The target was the Cupin domain-containing protein from Lactobacillaceae; its binder was an 84-residue minibinder.

Target sequence: MNITEPKSQFGLGQKITNNPYYNGTIWTHEIPNFEYPMIASSITFSPGVRNNWHSQPSARILMVTDGEGWYQEQGKAAKHLTVGDIVKVPAGVKYWHGATKDSYFTHLILEDWSNSKPIWSDPVSDAEYNLLS

Starting binder sequence: MEEEFVKKLAEKIKKELEKRYGDGDYEKLDPLLPYDKEKGIYTLIFIQPNKNPIFIIVQVKAKDEDDFKILSIGFLKLDLKKKR

Folding the sequences together gives this model.
Amino acid sequence: MNITEPKSQFGLGQKITNNPYYNGTIWTHEIPNFEYPMIASSITFSPGVRNNWHSQPSARILMVTDGEGWYQEQGKAAKHLTVGDIVKVPAGVKYWHGATKDSYFTHLILEDWSNSKPIWSDPVSDAEYNLLS
Amino acid sequence: MEEEFVKKLAEKIKKELEKRYGDGDYEKLDPLLPYDKEKGIYTLIFIQPNKNPIFIIVQVKAKDEDDFKILSIGFLKLDLKKKR
């Protein structure tokens, strides 16, 4: 279901407008209750906003909590995400994700703090992104 | 080898969760296994796809699947009543 305002059941957290690996405004909120080495965060994307292609050495779990988004691994078709969808991002796999054009998008992320540093690559161009419905 | 050990450990942890908290749909998410091999510390993540807590995160110190100690159990509840 499309949402027209940013929404997170954990709170939006810090608004970020200047990350070079994202093409627009996101919010991040680190969720307490996890001991090292696990990190849980809620990440909210403005409509049309996505990150660059990237990978990291450990797996991640994404779960959609609000809105609608896209997820794509290199060499595969993009996958439309809706609330309740869970994505298991394999270690070392190059991918991107973000909101659809018409919706804010919020997901939970679970990751290994000690081995989660991303290796960033190219942006997802407007031309590539606009081919998605 | 390591994958087999972790699978066996996860089954033992699942039974322990059932013992402590009752019946549940405790599934393990295979791709996320942060650990410290030198210290024998593993993190196992279980999902209950249709009821809270959605995620159950268990940190365990283990020599093998029969010699382990649960260090912590964390729960994450989510509101997922919106359309799927």

All structures and binding outcomes below were computed, not measured, and would need experiments to confirm them.

## Mutant 1: G74E

The predicted affinity of the G74E variant, set against the starting design as the first incumbent, came out behind. G74 sat in the binder's strand 4 and made no steady contact with the target. The model gave no reliable placement for E74, so its new surroundings are unknown. One possible reason is that glutamate brought both bulk and negative charge to a spot that had held no side chain. The incumbent stayed.

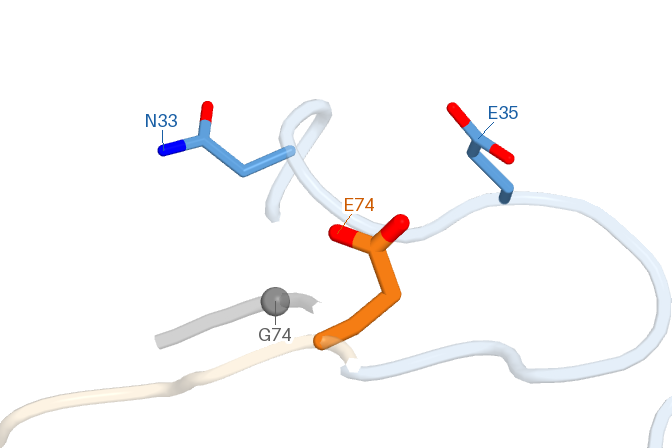
G74E, with the old side chain in gray, the new one in orange and target residues N33 and E35 in blue. Here and below, any dashes link polar atoms that lie close in one sampled model; the text counts only contacts that most of the models share.

## Mutant 2: P34S

Adding P34S to the binder was predicted to make binding no different. P34, in strand 1, had packed against the target's M38 and D112. S34 kept its contact with D112 and added a hydrogen bond to it, as a small polar residue can beside an acid. The pose also shifted: the backbones of D30 and L32 gained hydrogen bonds to the target's K88, and L33 reached M38, while L32 lost A59 and I61 and I45 lost M38. These gains and losses may have offset one another. The edit was not carried forward.

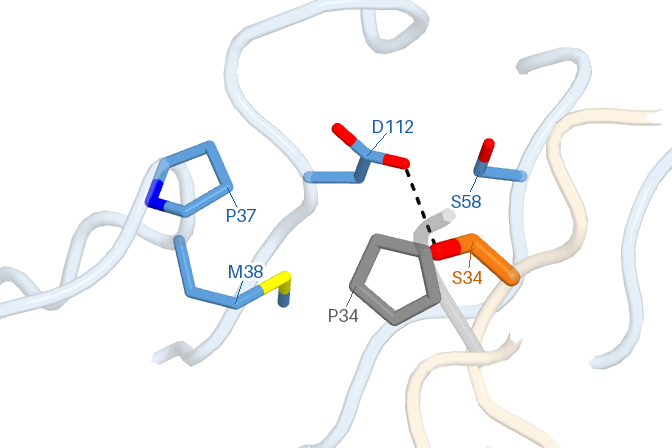
P34S beside target residues P37, M38, S58 and D112.

## Mutant 3: Q48F, G74E, D79K

Together, Q48F, G74E and D79K were a predicted loss for binding. Neither Q48, in strand 2, nor G74 had touched the target steadily, while D79, in a loop, had used its backbone to hydrogen-bond the target's Q9. None of the three new side chains could be placed with confidence. G74E had already scored a predicted loss alone, which may account for some of this one; the shares of Q48F and D79K cannot be separated. The incumbent stayed.

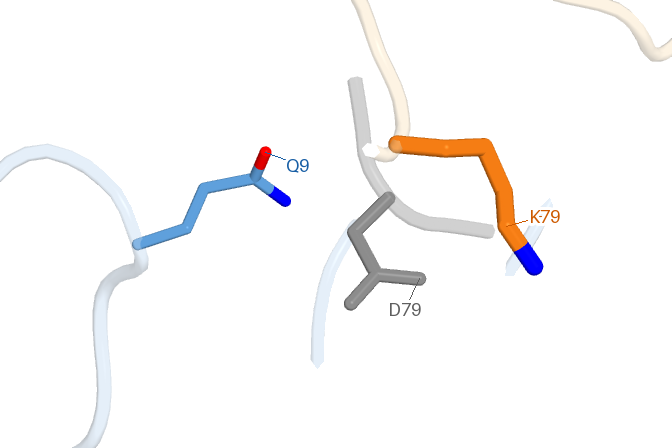
D79K near target residue Q9, with the variant laid onto the earlier design's pose.

## Mutant 4: L76V

The modelled affinity of the L76V variant came out behind that of the incumbent. L76, in strand 4, had packed against the target's F10, F34 and L108, a greasy and partly aromatic patch. Valine is equally nonpolar but shorter, so it probably filled that patch less well, though its own pose was uncertain. The leucine was retained.

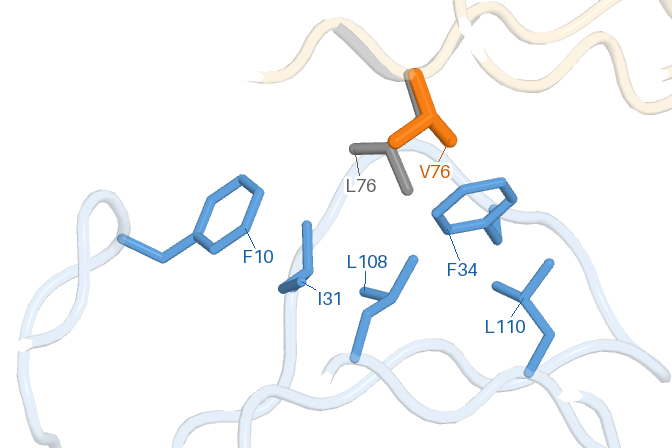
L76V among target residues F10, I31, F34, L108 and L110, with the variant laid onto the earlier design's pose.

## Mutant 5: F55E

Adding F55E to the binder was expected to make binding weaker. In strand 3, F55 had lain against four nonpolar target residues: I61, M63, L108 and L110. Glutamate would put a negative charge where an aromatic ring had been, a likely mismatch with such greasy neighbors. Its modelled position was not dependable, and the incumbent was unchanged.

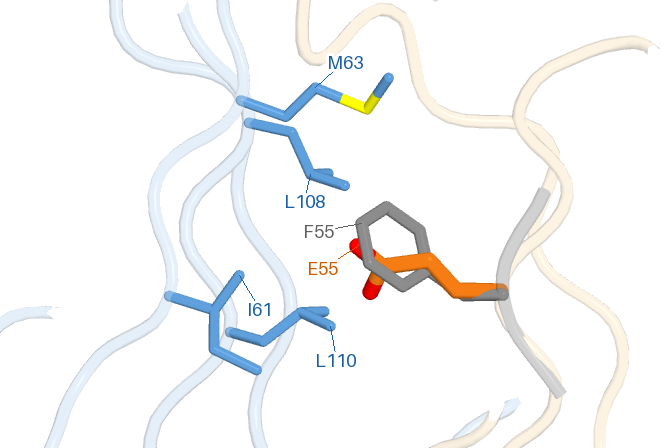
F55E facing target residues I61, M63, L108 and L110, with the variant laid onto the earlier design's pose.

## Mutant 6: Q59F, L76Y, L78T

The set Q59F, L76Y and L78T was a predicted loss for binding. Q59, in strand 3, had made only light contact with the target's E35, Y36 and P37. L76 had covered F10, F34 and L108, and L78, in the loop that follows, had covered F10, M63 and T65. The replacements had no trustworthy pose. Putting polar groups at two leucine positions may have hurt, but the set does not show which edit mattered. It was dropped.

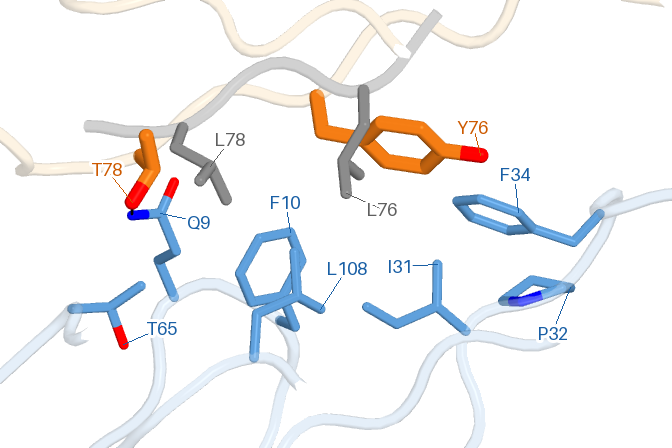
L76Y and L78T near target residues Q9, F10, I31, P32, F34, T65 and L108.

## Mutant 7: L32V, I45T, I47R

The predicted affinity of the L32V, I45T and I47R variant, set against the incumbent, came out behind. L32, in a loop, had packed on the target's A59, I61 and L110; I45, in strand 2, on M38, I61 and L110; and I47, in the same strand, on I86. The new contacts could not be modelled reliably. All three positions had faced mostly nonpolar residues, so the polar threonine and charged arginine were plausible liabilities, though neither was tested alone. The incumbent stayed.

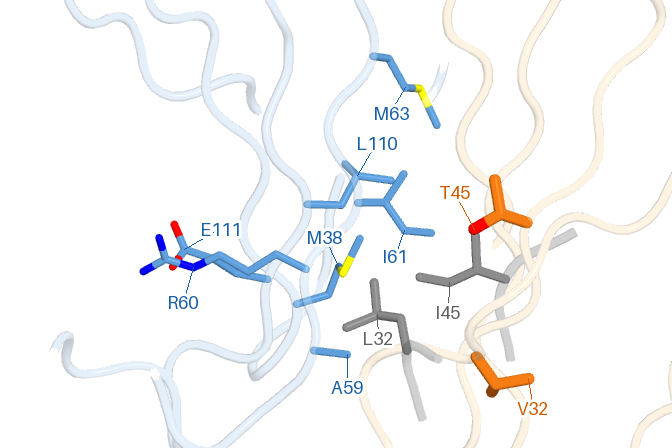
L32V and I45T near target residues M38, A59, R60, I61, M63, L110 and E111.

## Mutant 8: Q48E

Adding Q48E to the binder was predicted to make binding weaker. Q48 had no steady target contact, and E48 could not be placed confidently. The edit swapped a neutral side chain for a negative one of similar size, but the contacts do not explain why that should cost affinity. It was not kept.

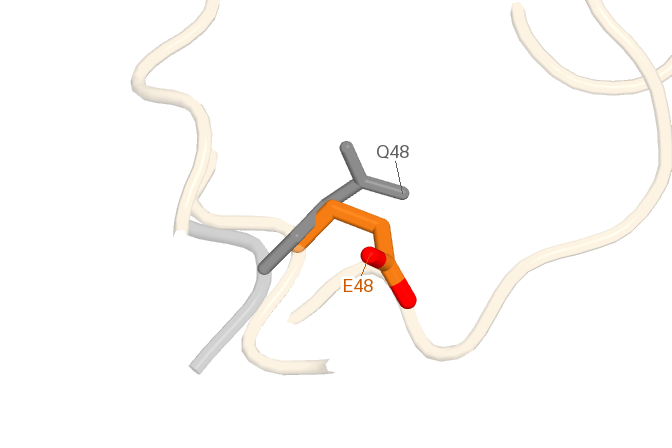
Q48E, with the variant laid onto the earlier design's pose and no target residue close enough to be drawn.

## Mutant 9: K28F, T43N, I57L

Combined, K28F, T43N and I57L were a predicted gain for binding, and all three were carried forward into a new incumbent. Position 28, in a loop, had no steady target contact before or after. In strand 2, N43 kept T43's packing on the target's M38. In strand 3, L57 kept I57's contact with F34 and added M38.

The pose shifted as well. F75's backbone gained a hydrogen bond to the target's N33, L76 also reached N33, and K83 met M1; I45 lost M38, I47 lost I86 and I54 lost M63. The added nonpolar contact at position 57 may have helped, but no single edit can be credited.

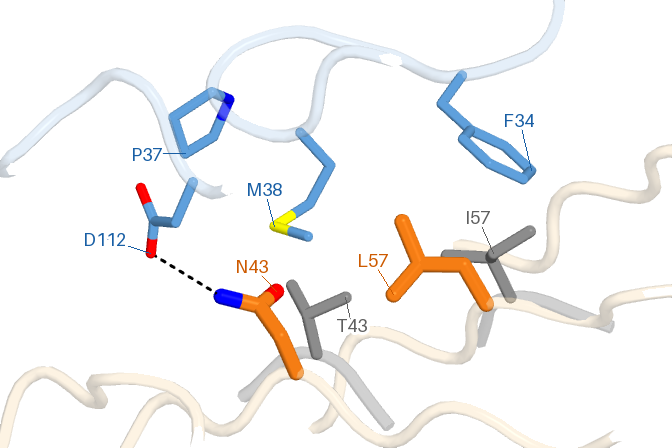
I57L and T43N near target residues F34, P37, M38 and D112.

## Mutant 10: P31D

The modelled affinity of the P31D variant came out even with that of the incumbent. Neither P31 nor D31, in a loop, touched the target steadily, which may be why a new negative charge mattered little. Elsewhere, K83 lost its packing on the target's M1. The incumbent was kept.

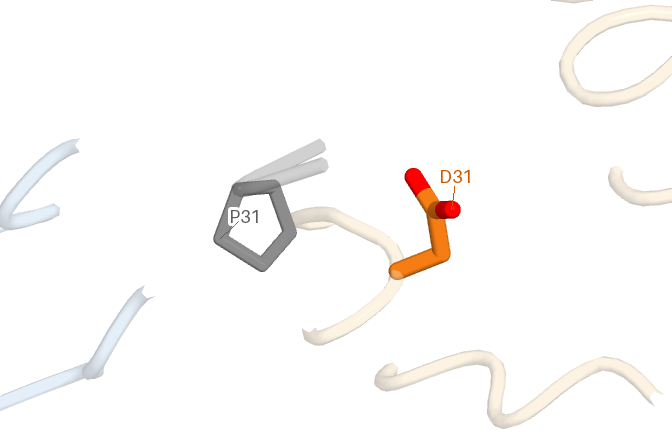
P31D, with the old binder laid onto the new pose and no target residue close enough to be drawn.

## Mutant 11: P34Y, N43H, I47P

Adding P34Y, N43H and I47P together was predicted to make binding much weaker. P34 had packed on the target's S58 and D112, N43 on M38, and I47 had lightly touched M63 and I86. No replacement had a dependable pose. Proline lacks the backbone hydrogen that strands use for pairing, so I47P may have disturbed strand 2, but the blame cannot be divided. The incumbent stayed.

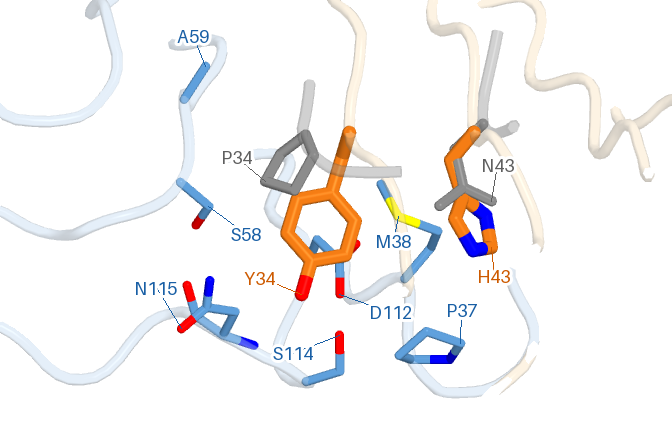
P34Y and N43H near target residues P37, M38, S58, A59, D112, S114 and N115, with the variant laid onto the earlier design's pose.

## Mutant 12: L80T

L80T was a predicted loss for binding. L80, in a loop near the binder's C-terminus, had packed on the target's T65 and V83; T80 made only light contact with M63 and V83. I47 gained I86 and F55 gained I61, yet the outcome was still worse. The smaller, more polar threonine probably gave up useful nonpolar contact. The leucine stayed.

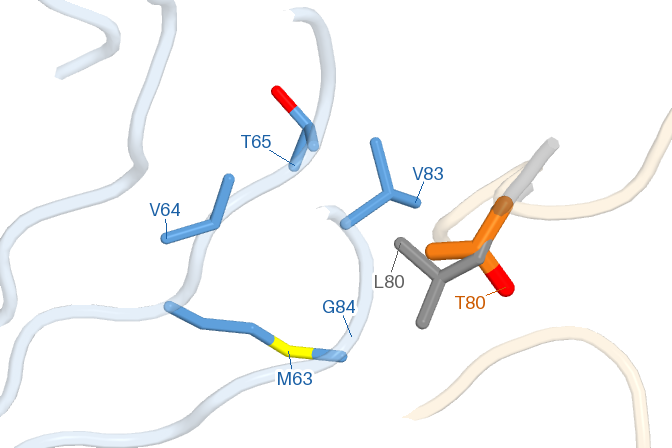
L80T near target residues M63, V64, T65, V83 and G84.

## Mutant 13: L78Y

The predicted affinity of the L78Y variant, set against the incumbent, came out behind. L78 had packed on the target's F10, M63 and L108. Tyrosine is larger and carries a polar hydroxyl, either of which could suit this nonpolar site poorly, but its pose was uncertain. The edit was rejected.

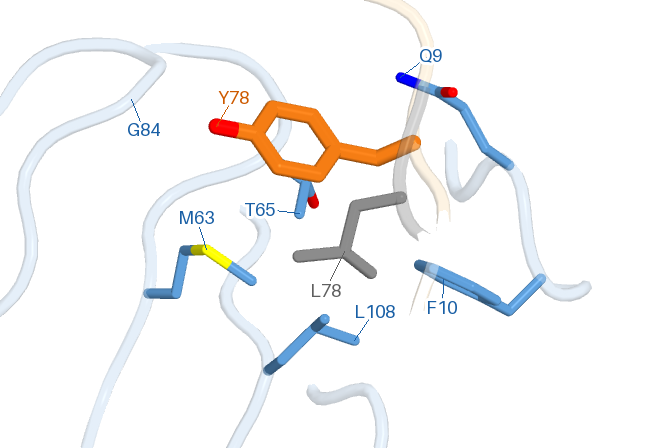
L78Y near target residues Q9, F10, M63, T65, G84 and L108.

## Mutant 14: N43Q

Adding N43Q to the binder was expected to make binding no different. Q43 kept N43's packing on the target's M38, and the two side chains share the same amide chemistry, which may explain the tie. K83 again lost M1. The incumbent kept its asparagine.

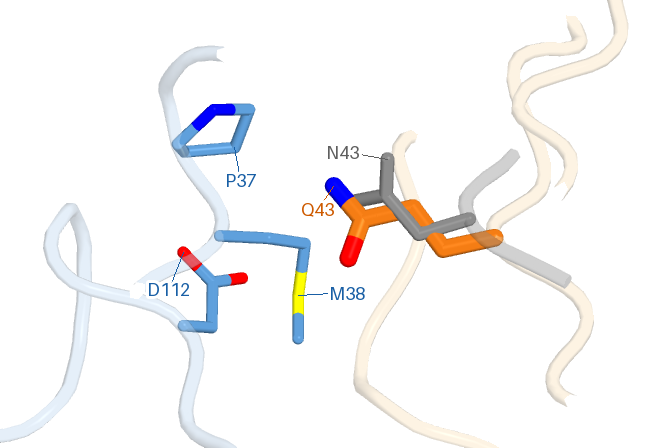
N43Q near target residues P37, M38 and D112.

## Mutant 15: L32W, L78F, K82F

The trio L32W, L78F and K82F was a predicted loss for binding. In the incumbent, L32 had lightly touched the target's A59, L78 had packed on F10, M63 and L108, and K82, in the C-terminal loop, had lightly touched V83. The aromatic replacements could not be placed reliably. Their greater bulk may have fitted poorly, but the edits were not separated. The incumbent stayed.

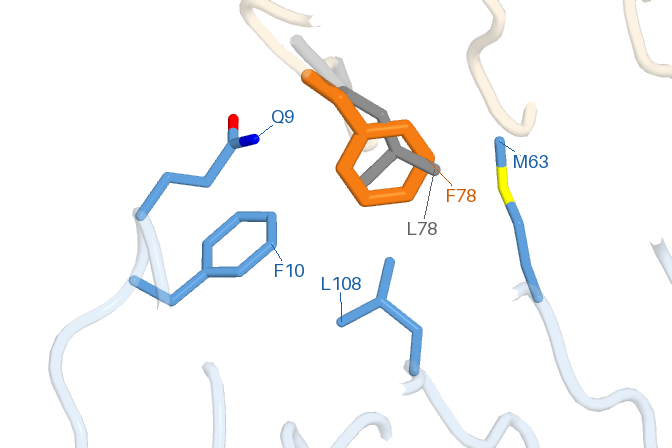
L78F near target residues Q9, F10, M63 and L108.

## Mutant 16: P34S

The modelled affinity of the P34S variant came out far ahead of the incumbent's, and the edit was carried forward. P34 had packed on the target's S58 and D112; S34 gave up S58 but kept D112 and added a hydrogen bond to it. L33 also gained E111, while K83 lost M1. The polar match with D112 probably contributed. It cannot be the whole explanation, because the same bond appeared when this edit tied in the starting design.

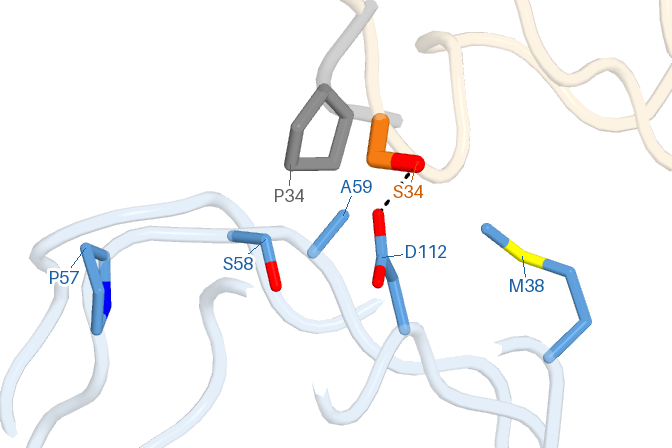
P34S near target residues M38, P57, S58, A59 and D112.

## Mutant 17: L57I

Adding L57I to the binder was predicted to make binding tighter, and it was carried forward. I57 kept L57's contacts with the target's F34 and M38. Nearby, L33 gained A59 and R60, and Q59's side chain gained a hydrogen bond to the backbone of Y36. Leucine and isoleucine are equally nonpolar and alike in size, so these neighboring gains may matter more than the swap itself. The edit restored the starting residue, which leaves the value of the earlier I57L in doubt.

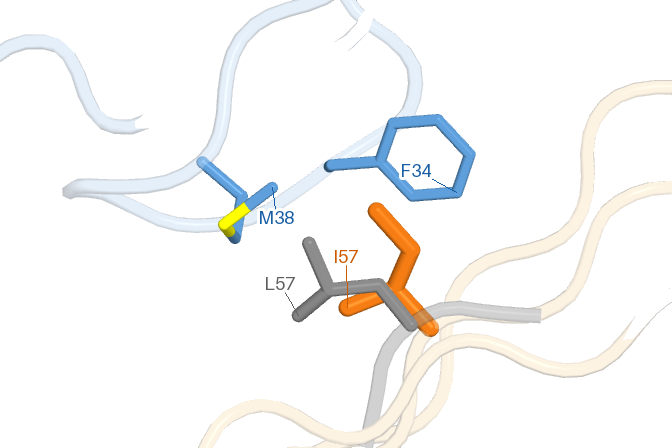
L57I near target residues F34 and M38.

## The final design

The last mutant was the overall best, predicted to bind far better than the starting design. It differed from that design by K28F, P34S and T43N.

Final binder sequence: MEEEFVKKLAEKIKKELEKRYGDGDYEFLDPLLSYDKEKGIYNLIFIQPNKNPIFIIVQVKAKDEDDFKILSIGFLKLDLKKKR

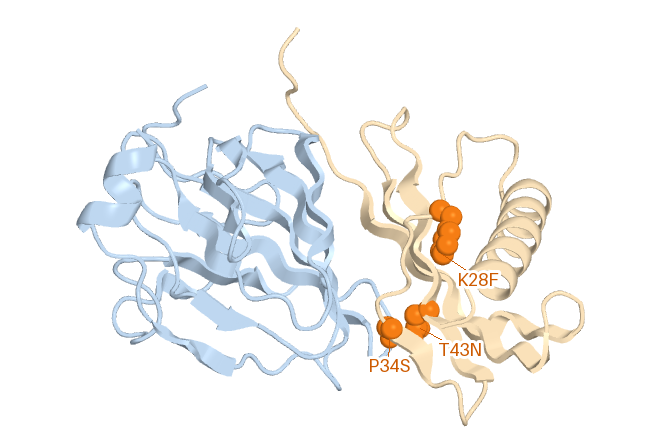
The whole final complex, with the target in pale blue, the binder in pale orange and the side chains that differ from the start as orange spheres.

## What this target wants from a binder

The predictions favor a nonpolar core. L76 sat against the target's F10, I31, N33, F34 and L108, and F55 against M63, L108 and L110. L78 and L80 extended this surface toward F10, M63, T65 and V83. Leucine was the best residue tried at 76, 78 and 80: shortening L76, enlarging L78 or making L80 more polar each came with a predicted loss. At 55, a negative charge is best avoided.

Around the target's M38, position 57 favored a branched nonpolar residue, with isoleucine ahead of leucine in the final background. Position 43 tolerated either asparagine or glutamine. I45 packed on I61 and L110, but its replacement was tested only alongside others, so the case for keeping it is weaker.

At the edge, a small polar residue at 34 suited the acidic D112, though its benefit depended on the rest of the design. Backbone hydrogen bonds from D30 to K88, F75 to N33, and K77 and D79 to Q9 completed the interface.

Distance from the target did not guarantee tolerance: P31D was neutral, but glutamate at 48 or 74 carried a predicted cost. Contact between K83 and M1 seemed dispensable, since it vanished in neutral and improved mutants alike.